Researcher: The target is a LysR family transcriptional regulator from Burkholderia: MNLLEAMRVFVAVVEHGGLSGAASELKLDEAQVSDRIDCLERYLGCRLLQCRVHDVACTDAGVAFHVCCRRTLSAVEQAIDSAGAQAPDAHDTAHCTDFPPPGAARASSQRLSP

The starting antibody Fv, numbered sequentially along each chain, is: VH: QVQLQESGPGLVKPSETLSLTCTVSGFSHSSKNVHWVRQAPGKGLEWLGVIFSSGVIYYNTPFTSRLTISVDTSKNQFSLKLSSVTAADTAVYYCARGSYRSLDHWGQGTLVTVSS VL: EIVLTQSPDFQSVTPKEKVTITCRASQSVSKDLHWYQQKPDQSPKLLIKHASELASGIPSRFSGSGSGTDFTLTINSLEAEDAATYYCQQTFNFPLTFGQGTKLEIK

Structure prediction before any mutation:
């Protein structure tokens, strides 16, 4: 699961007030939107949304998570912009030739995998 | 057709609470995200806050202690209350529909004057 | 808080001329930048959403461009009815913020 993409999908669902608006905005189908919400809820261990006939409502966890998502996504976008703020075509960048030993790099990874 | 209409008293005394209602129509089966924006005479636009149909609310930072935004979904009515007002709160107050981050429909606005 | 600075504050223009208004954000707002028109004694009206998308019912003489920190609203052939104040708004971060406005008058 791509957590950042799942967070973007959740924010879109909340702010559009439904799956169909989010699907249209993100150029996904509703099944893809629903699947990413389901994966996110499983990862967090709680429900974020309640389905209703006419609208989508947040649970208490969903309200709190929306706040966190907006802050997190904004910080990620700013970090990406800062990393790209250097002169274009910095061609003297060395290729990544080595990777740290796998055991040394994994201490805090929290990924969910099928 | 989406329509929004602000209503409330035009005059409020200092230190009292400004209370406004926004009545909406034409939001059939769509999201009811409502923003409040104000404009002091001769000045620019100032965003006050938003309530999303999902129940999430955000306030502009200077207003977090004085501002309450709420909704009565059964009546399609949104409310704004601003406590402890001063002359600096004199402005035209707008409600507007949020359509995924843009404000695509605005009410006519209502002038609120804070004066003794 | 993201500050939006518009330029110019005021411009007096002749009909049929091209008008350019800029909006600079204090930090990147991606494409979450929108433009509004406000005629005297009227409510604001959405012109451009997401930096470059024309809102429903807006004449094609209006266009928008930009991403990140630098944005432009262009009126390609100014008409008398375009005399108004123009605002940019960012919706990338809360609190949402507006630029200070650009007033256009007809010579």

Modeller: The structures and binding effects, however plausible, are computed rather than measured.

Researcher: The first trial is VH Y100F in CDR-H3, where the tyrosine rests against target E15, H16 and E25. Is it predicted to be harmful or helpful to the complex?

Modeller: Neither; roughly neutral, so the starting design stays. Phenylalanine keeps the contacts with H16 and E25 but loses E15, suggesting that the hydroxyl adds little.

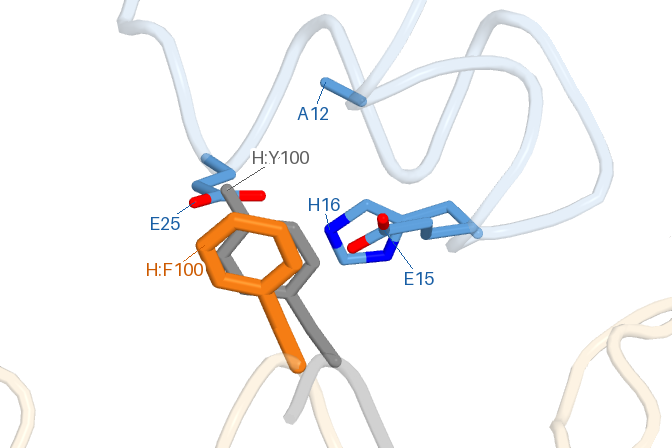
VH Y100F, with the old side chain gray, the new one orange, and target A12, E15, H16 and E25 blue. In every panel, a dashed line is a polar contact in that particular model; some don't hold up in repeat predictions, and the text doesn't count them.

Researcher: VL D32, in CDR-L1, has no stable contact with the target. Would D32R help or hurt the modelled interaction?

Modeller: Help, and this becomes the best design so far. The arginine forms a salt bridge with target E77, so putting a positive charge in place of a negative one near that glutamate probably explains the gain. Elsewhere, VH R101 gains a salt bridge with target E25, while VH Y100 loses contact with target E15.

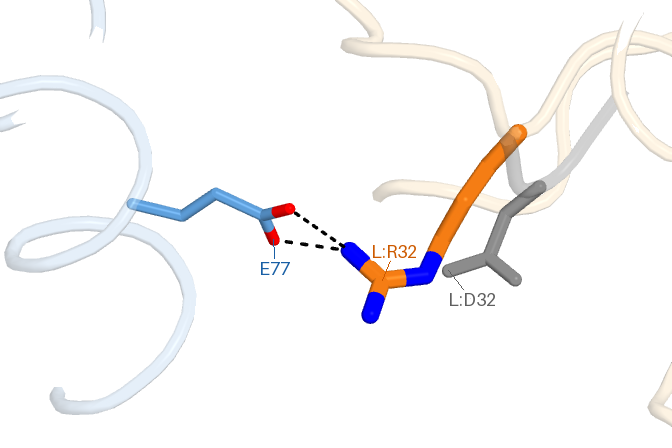
VL D32R with target E77.

Researcher: VH S54, in CDR-H2, touches target V14, hydrogen-bonds to its backbone, and shares a backbone-to-backbone hydrogen bond with target C58. Tell me plainly whether S54A helps or harms predicted binding.

Modeller: It helps, and is carried forward. Alanine gives up the hydrogen bond to V14 but still touches it, keeps the C58 bond and adds contact with target V56. A methyl group probably suits these valines better than a hydroxyl. The gain comes despite VH K32 losing a hydrogen bond to the target H54 backbone and VH R101 losing its salt bridge with target E15.

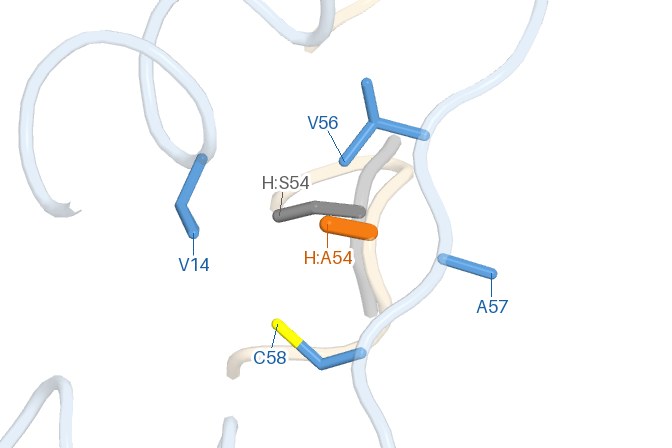
VH S54A with target V14, V56, A57 and C58.

Researcher: VH Y58, also in CDR-H2, lies against target H66 and V67 and hydrogen-bonds to H66. What does Y58T do to the computed strength of the complex?

Modeller: It weakens it greatly, so tyrosine stays. Threonine makes no lasting target contact, probably being too short to reach that helix. VL F92 also loses contact with target S74, and the return of the salt bridge from VH R101 to target E15 does not compensate.

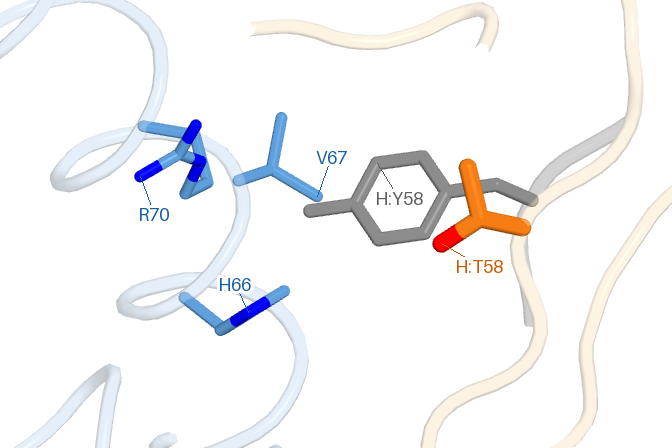
VH Y58T with target H66, V67 and R70.

Researcher: VL S30, in CDR-L1, only grazes target E77. Is S30N expected to be harmful or helpful?

Modeller: Roughly neutral, and it is not kept. Asparagine brushes target E77 and D81, apparently too lightly to matter.

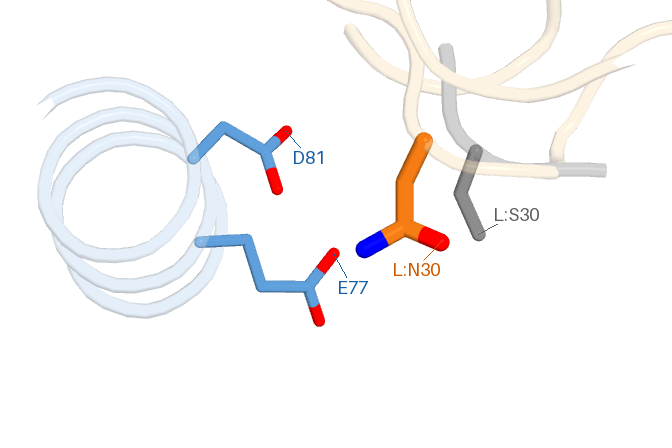
VL S30N with target E77 and D81.

Researcher: In the best design so far, VH Y100 touches target E15, H16 and E25. Would Y100I help or hurt the predicted interaction?

Modeller: Neither, really, so tyrosine remains. Isoleucine only skims H16, while VH R101 regains its salt bridge with E15. Either the ring's contacts are worth little, or the restored bridge offsets their loss.

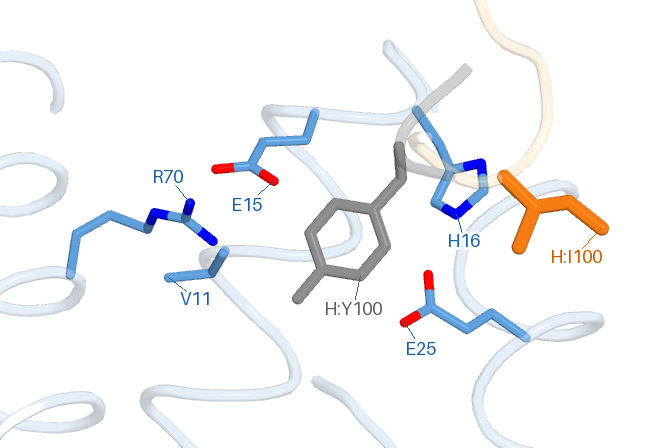
VH Y100I with target V11, E15, H16, E25 and R70.

Researcher: VH S30, in CDR-H1, makes no consistent target contact. Tell me plainly whether S30H helps or harms modelled binding.

Modeller: Neither, and serine stays. Histidine makes only glancing contact with target H16, which suggests a peripheral position. Target E15 regains its salt bridge with VH R101 but loses contact with VH Y100.

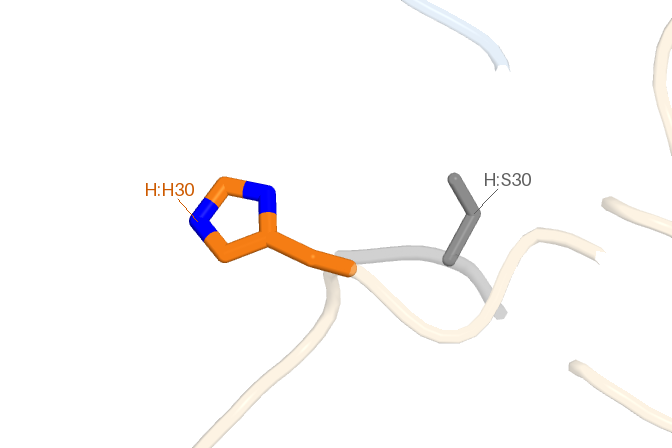
VH S30H, with the old binder laid onto the new pose and no target residue close enough to draw.

Researcher: VH V56, in CDR-H2, sits against target V14, V63 and H66. What does V56I do to the predicted strength of the complex?

Modeller: It weakens it, so valine is retained. Isoleucine keeps those neighbours and adds target C58, so the contacts alone don't explain the loss. Perhaps the extra carbon crowds a space that valine already fills. VH Y100 also loses contact with target E15.

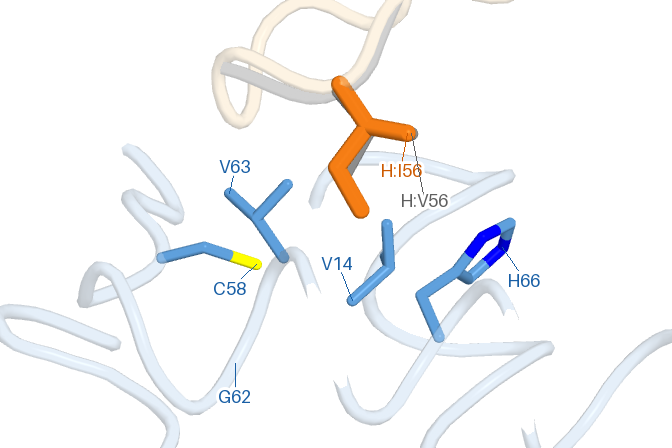
VH V56I with target V14, C58, G62, V63 and H66.

Researcher: VH K32, in CDR-H1, lies along target H16 and G17 and forms a salt bridge with target D55. Is K32Y harmful or helpful to the modelled complex?

Modeller: Very harmful, and it is dropped. Tyrosine finds no stable contact and the binder shifts, with VH A54 losing target V56 and VH Y100 losing target E15. Lysine's flexible chain and positive tip likely anchor this loop in a way a neutral ring cannot.

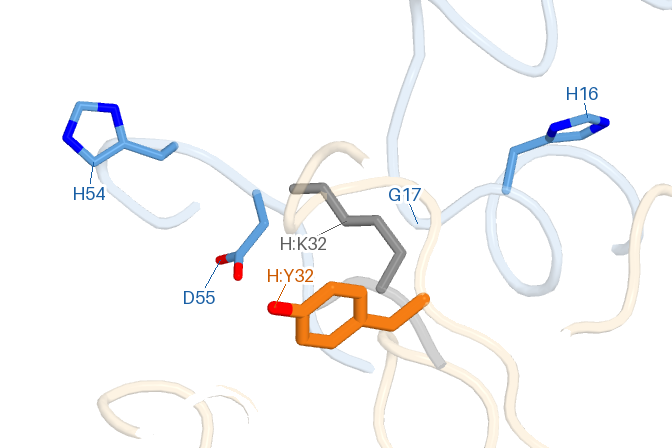
VH K32Y with target H16, G17, H54 and D55.

Researcher: VL F92, in CDR-L3, rests on target S74 and E77, and its backbone hydrogen-bonds to target R70. Would F92Y help or hurt the computed interaction?

Modeller: Hurt, so it is not adopted. Tyrosine keeps the R70 bond and adds a hydrogen bond to E77, but loses S74 as the pose shifts. Target E15 again trades contact with VH Y100 for a salt bridge with VH R101. Accommodating the hydroxyl may cost more than the new bond returns.

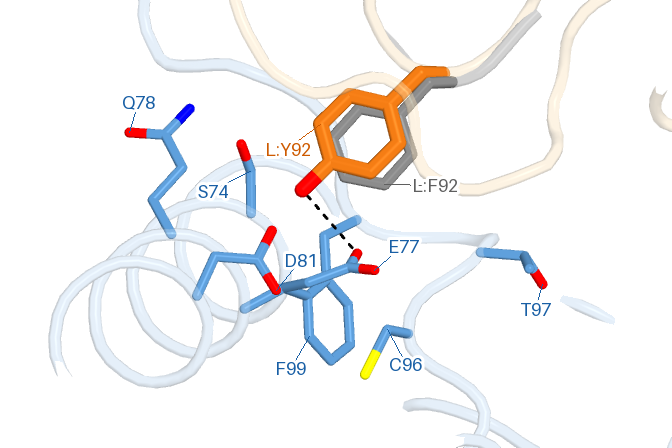
VL F92Y, with the old binder laid onto the new pose and target residues including S74, E77, Q78 and D81.

Researcher: The next trial starts from that same phenylalanine, against target R70, S74 and E77. Tell me plainly whether VL F92L helps or harms predicted binding.

Modeller: It helps, giving a new best design so far. Leucine fits against target S74, E77 and Q78, and its backbone hydrogen-bonds to both R70 and S74. VL S28 gains packing against Q78, and framework residue VL S67 gains a hydrogen bond to target D81. A smaller nonpolar side chain plausibly lets VL settle against this helix better than either ring does.

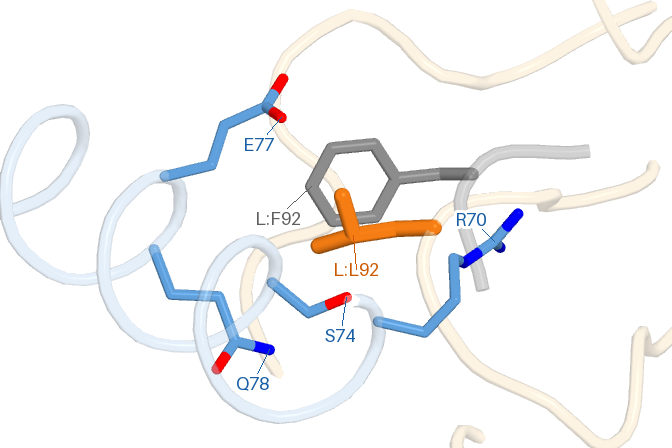
VL F92L with target R70, S74, E77 and Q78.

Researcher: VH Y100 now hydrogen-bonds to target S24 and leans on target E25. What does Y100R do to the expected strength of the complex?

Modeller: Nothing notable, so tyrosine stays. Arginine touches target A12 and E25 and forms salt bridges with target E15 and E25. The cost of stripping water from those charges and ordering a long side chain may cancel the attraction.

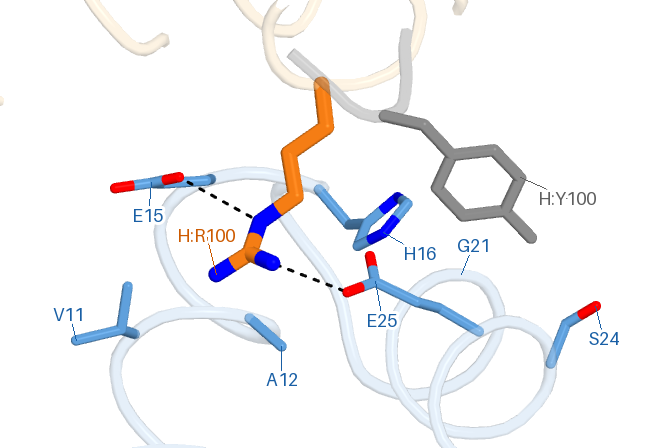
VH Y100R with target residues including A12, E15, S24 and E25.

Researcher: VL S28, in CDR-L1, touches target Q78, hydrogen-bonds to it through its own backbone, and also hydrogen-bonds to target D81. Is S28V predicted to be harmful or helpful?

Modeller: Neither, and it is not carried forward. Valine preserves the Q78 interactions and rests against D81 instead of hydrogen-bonding to it, apparently an even exchange.

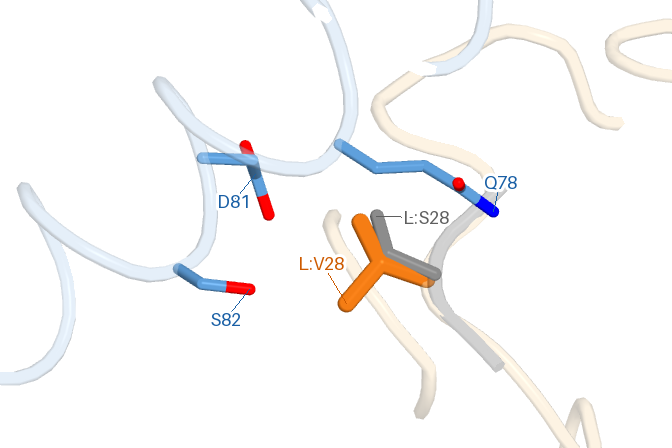
VL S28V with target Q78, D81 and S82.

Researcher: VH I57, in CDR-H2, has no persistent target contact. Would I57T help or hurt the modelled interaction?

Modeller: Neither, really, so isoleucine remains. Threonine does not engage the target either, which is probably why the change in polarity matters little.

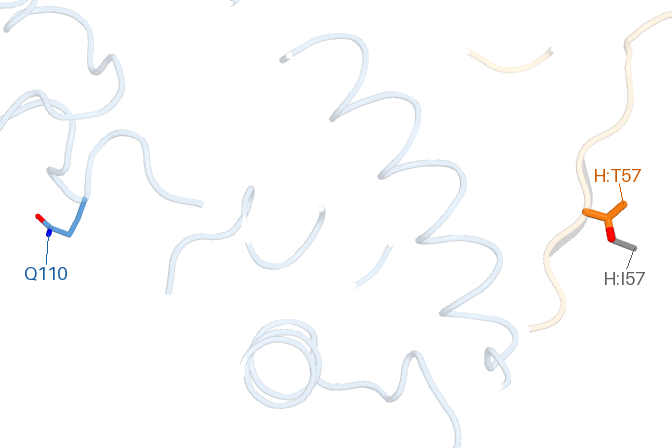
VH I57T with target Q110.

Researcher: VH F52, in CDR-H2, presses against target E15. Tell me plainly whether F52K helps or harms computed binding.

Modeller: It harms it severely, so phenylalanine stays. The binder can no longer be placed reliably on the target, leaving no new contacts to interpret. Lysine might look a natural partner for glutamate, but the ring may supply a flat packing surface or support the loop's shape.

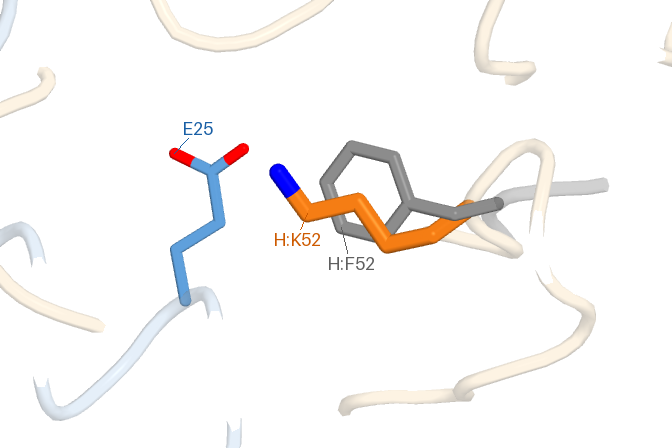
VH F52K with target E25, the old binder laid onto the new pose.

Researcher: Which design is best overall?

Modeller: The one carrying VL D32R, VH S54A and VL F92L, predicted to bind far better than the start, with a confidently modelled interface: VH: QVQLQESGPGLVKPSETLSLTCTVSGFSHSSKNVHWVRQAPGKGLEWLGVIFSAGVIYYNTPFTSRLTISVDTSKNQFSLKLSSVTAADTAVYYCARGSYRSLDHWGQGTLVTVSS VL: EIVLTQSPDFQSVTPKEKVTITCRASQSVSKRLHWYQQKPDQSPKLLIKHASELASGIPSRFSGSGSGTDFTLTINSLEAEDAATYYCQQTLNFPLTFGQGTKLEIK

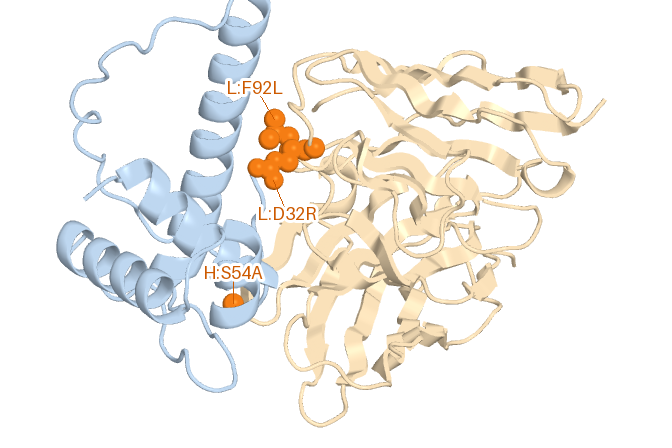
The whole final complex, with the target pale blue, the binder pale orange and side chains that differ from the start as orange spheres.

Researcher: What does this target want from a binder?

Modeller: In VH, the predictions favor small nonpolar side chains, A54 and V56, around target V14. They favor aromatic rings at F52, against target E15, and Y58, against target H66 and V67, along with a positive K32 near target D55. In VL, they favor a positive R32 opposite target E77 and a medium-sized aliphatic L92 against target S74, E77 and Q78. VH N33 and R101 meet target E15, and VL T91, N93 and F94 meet target R70 or S74, though no replacement tests them.

The replacements tried at VH 30, 57 and 100 and VL 28 and 30 make little predicted difference, even when they add salt bridges. The predictions argue against giving up the rings at VH 52 and 58 or the lysine at VH 32, and against extra bulk at VH 56 or VL 92, even when it brings a new contact.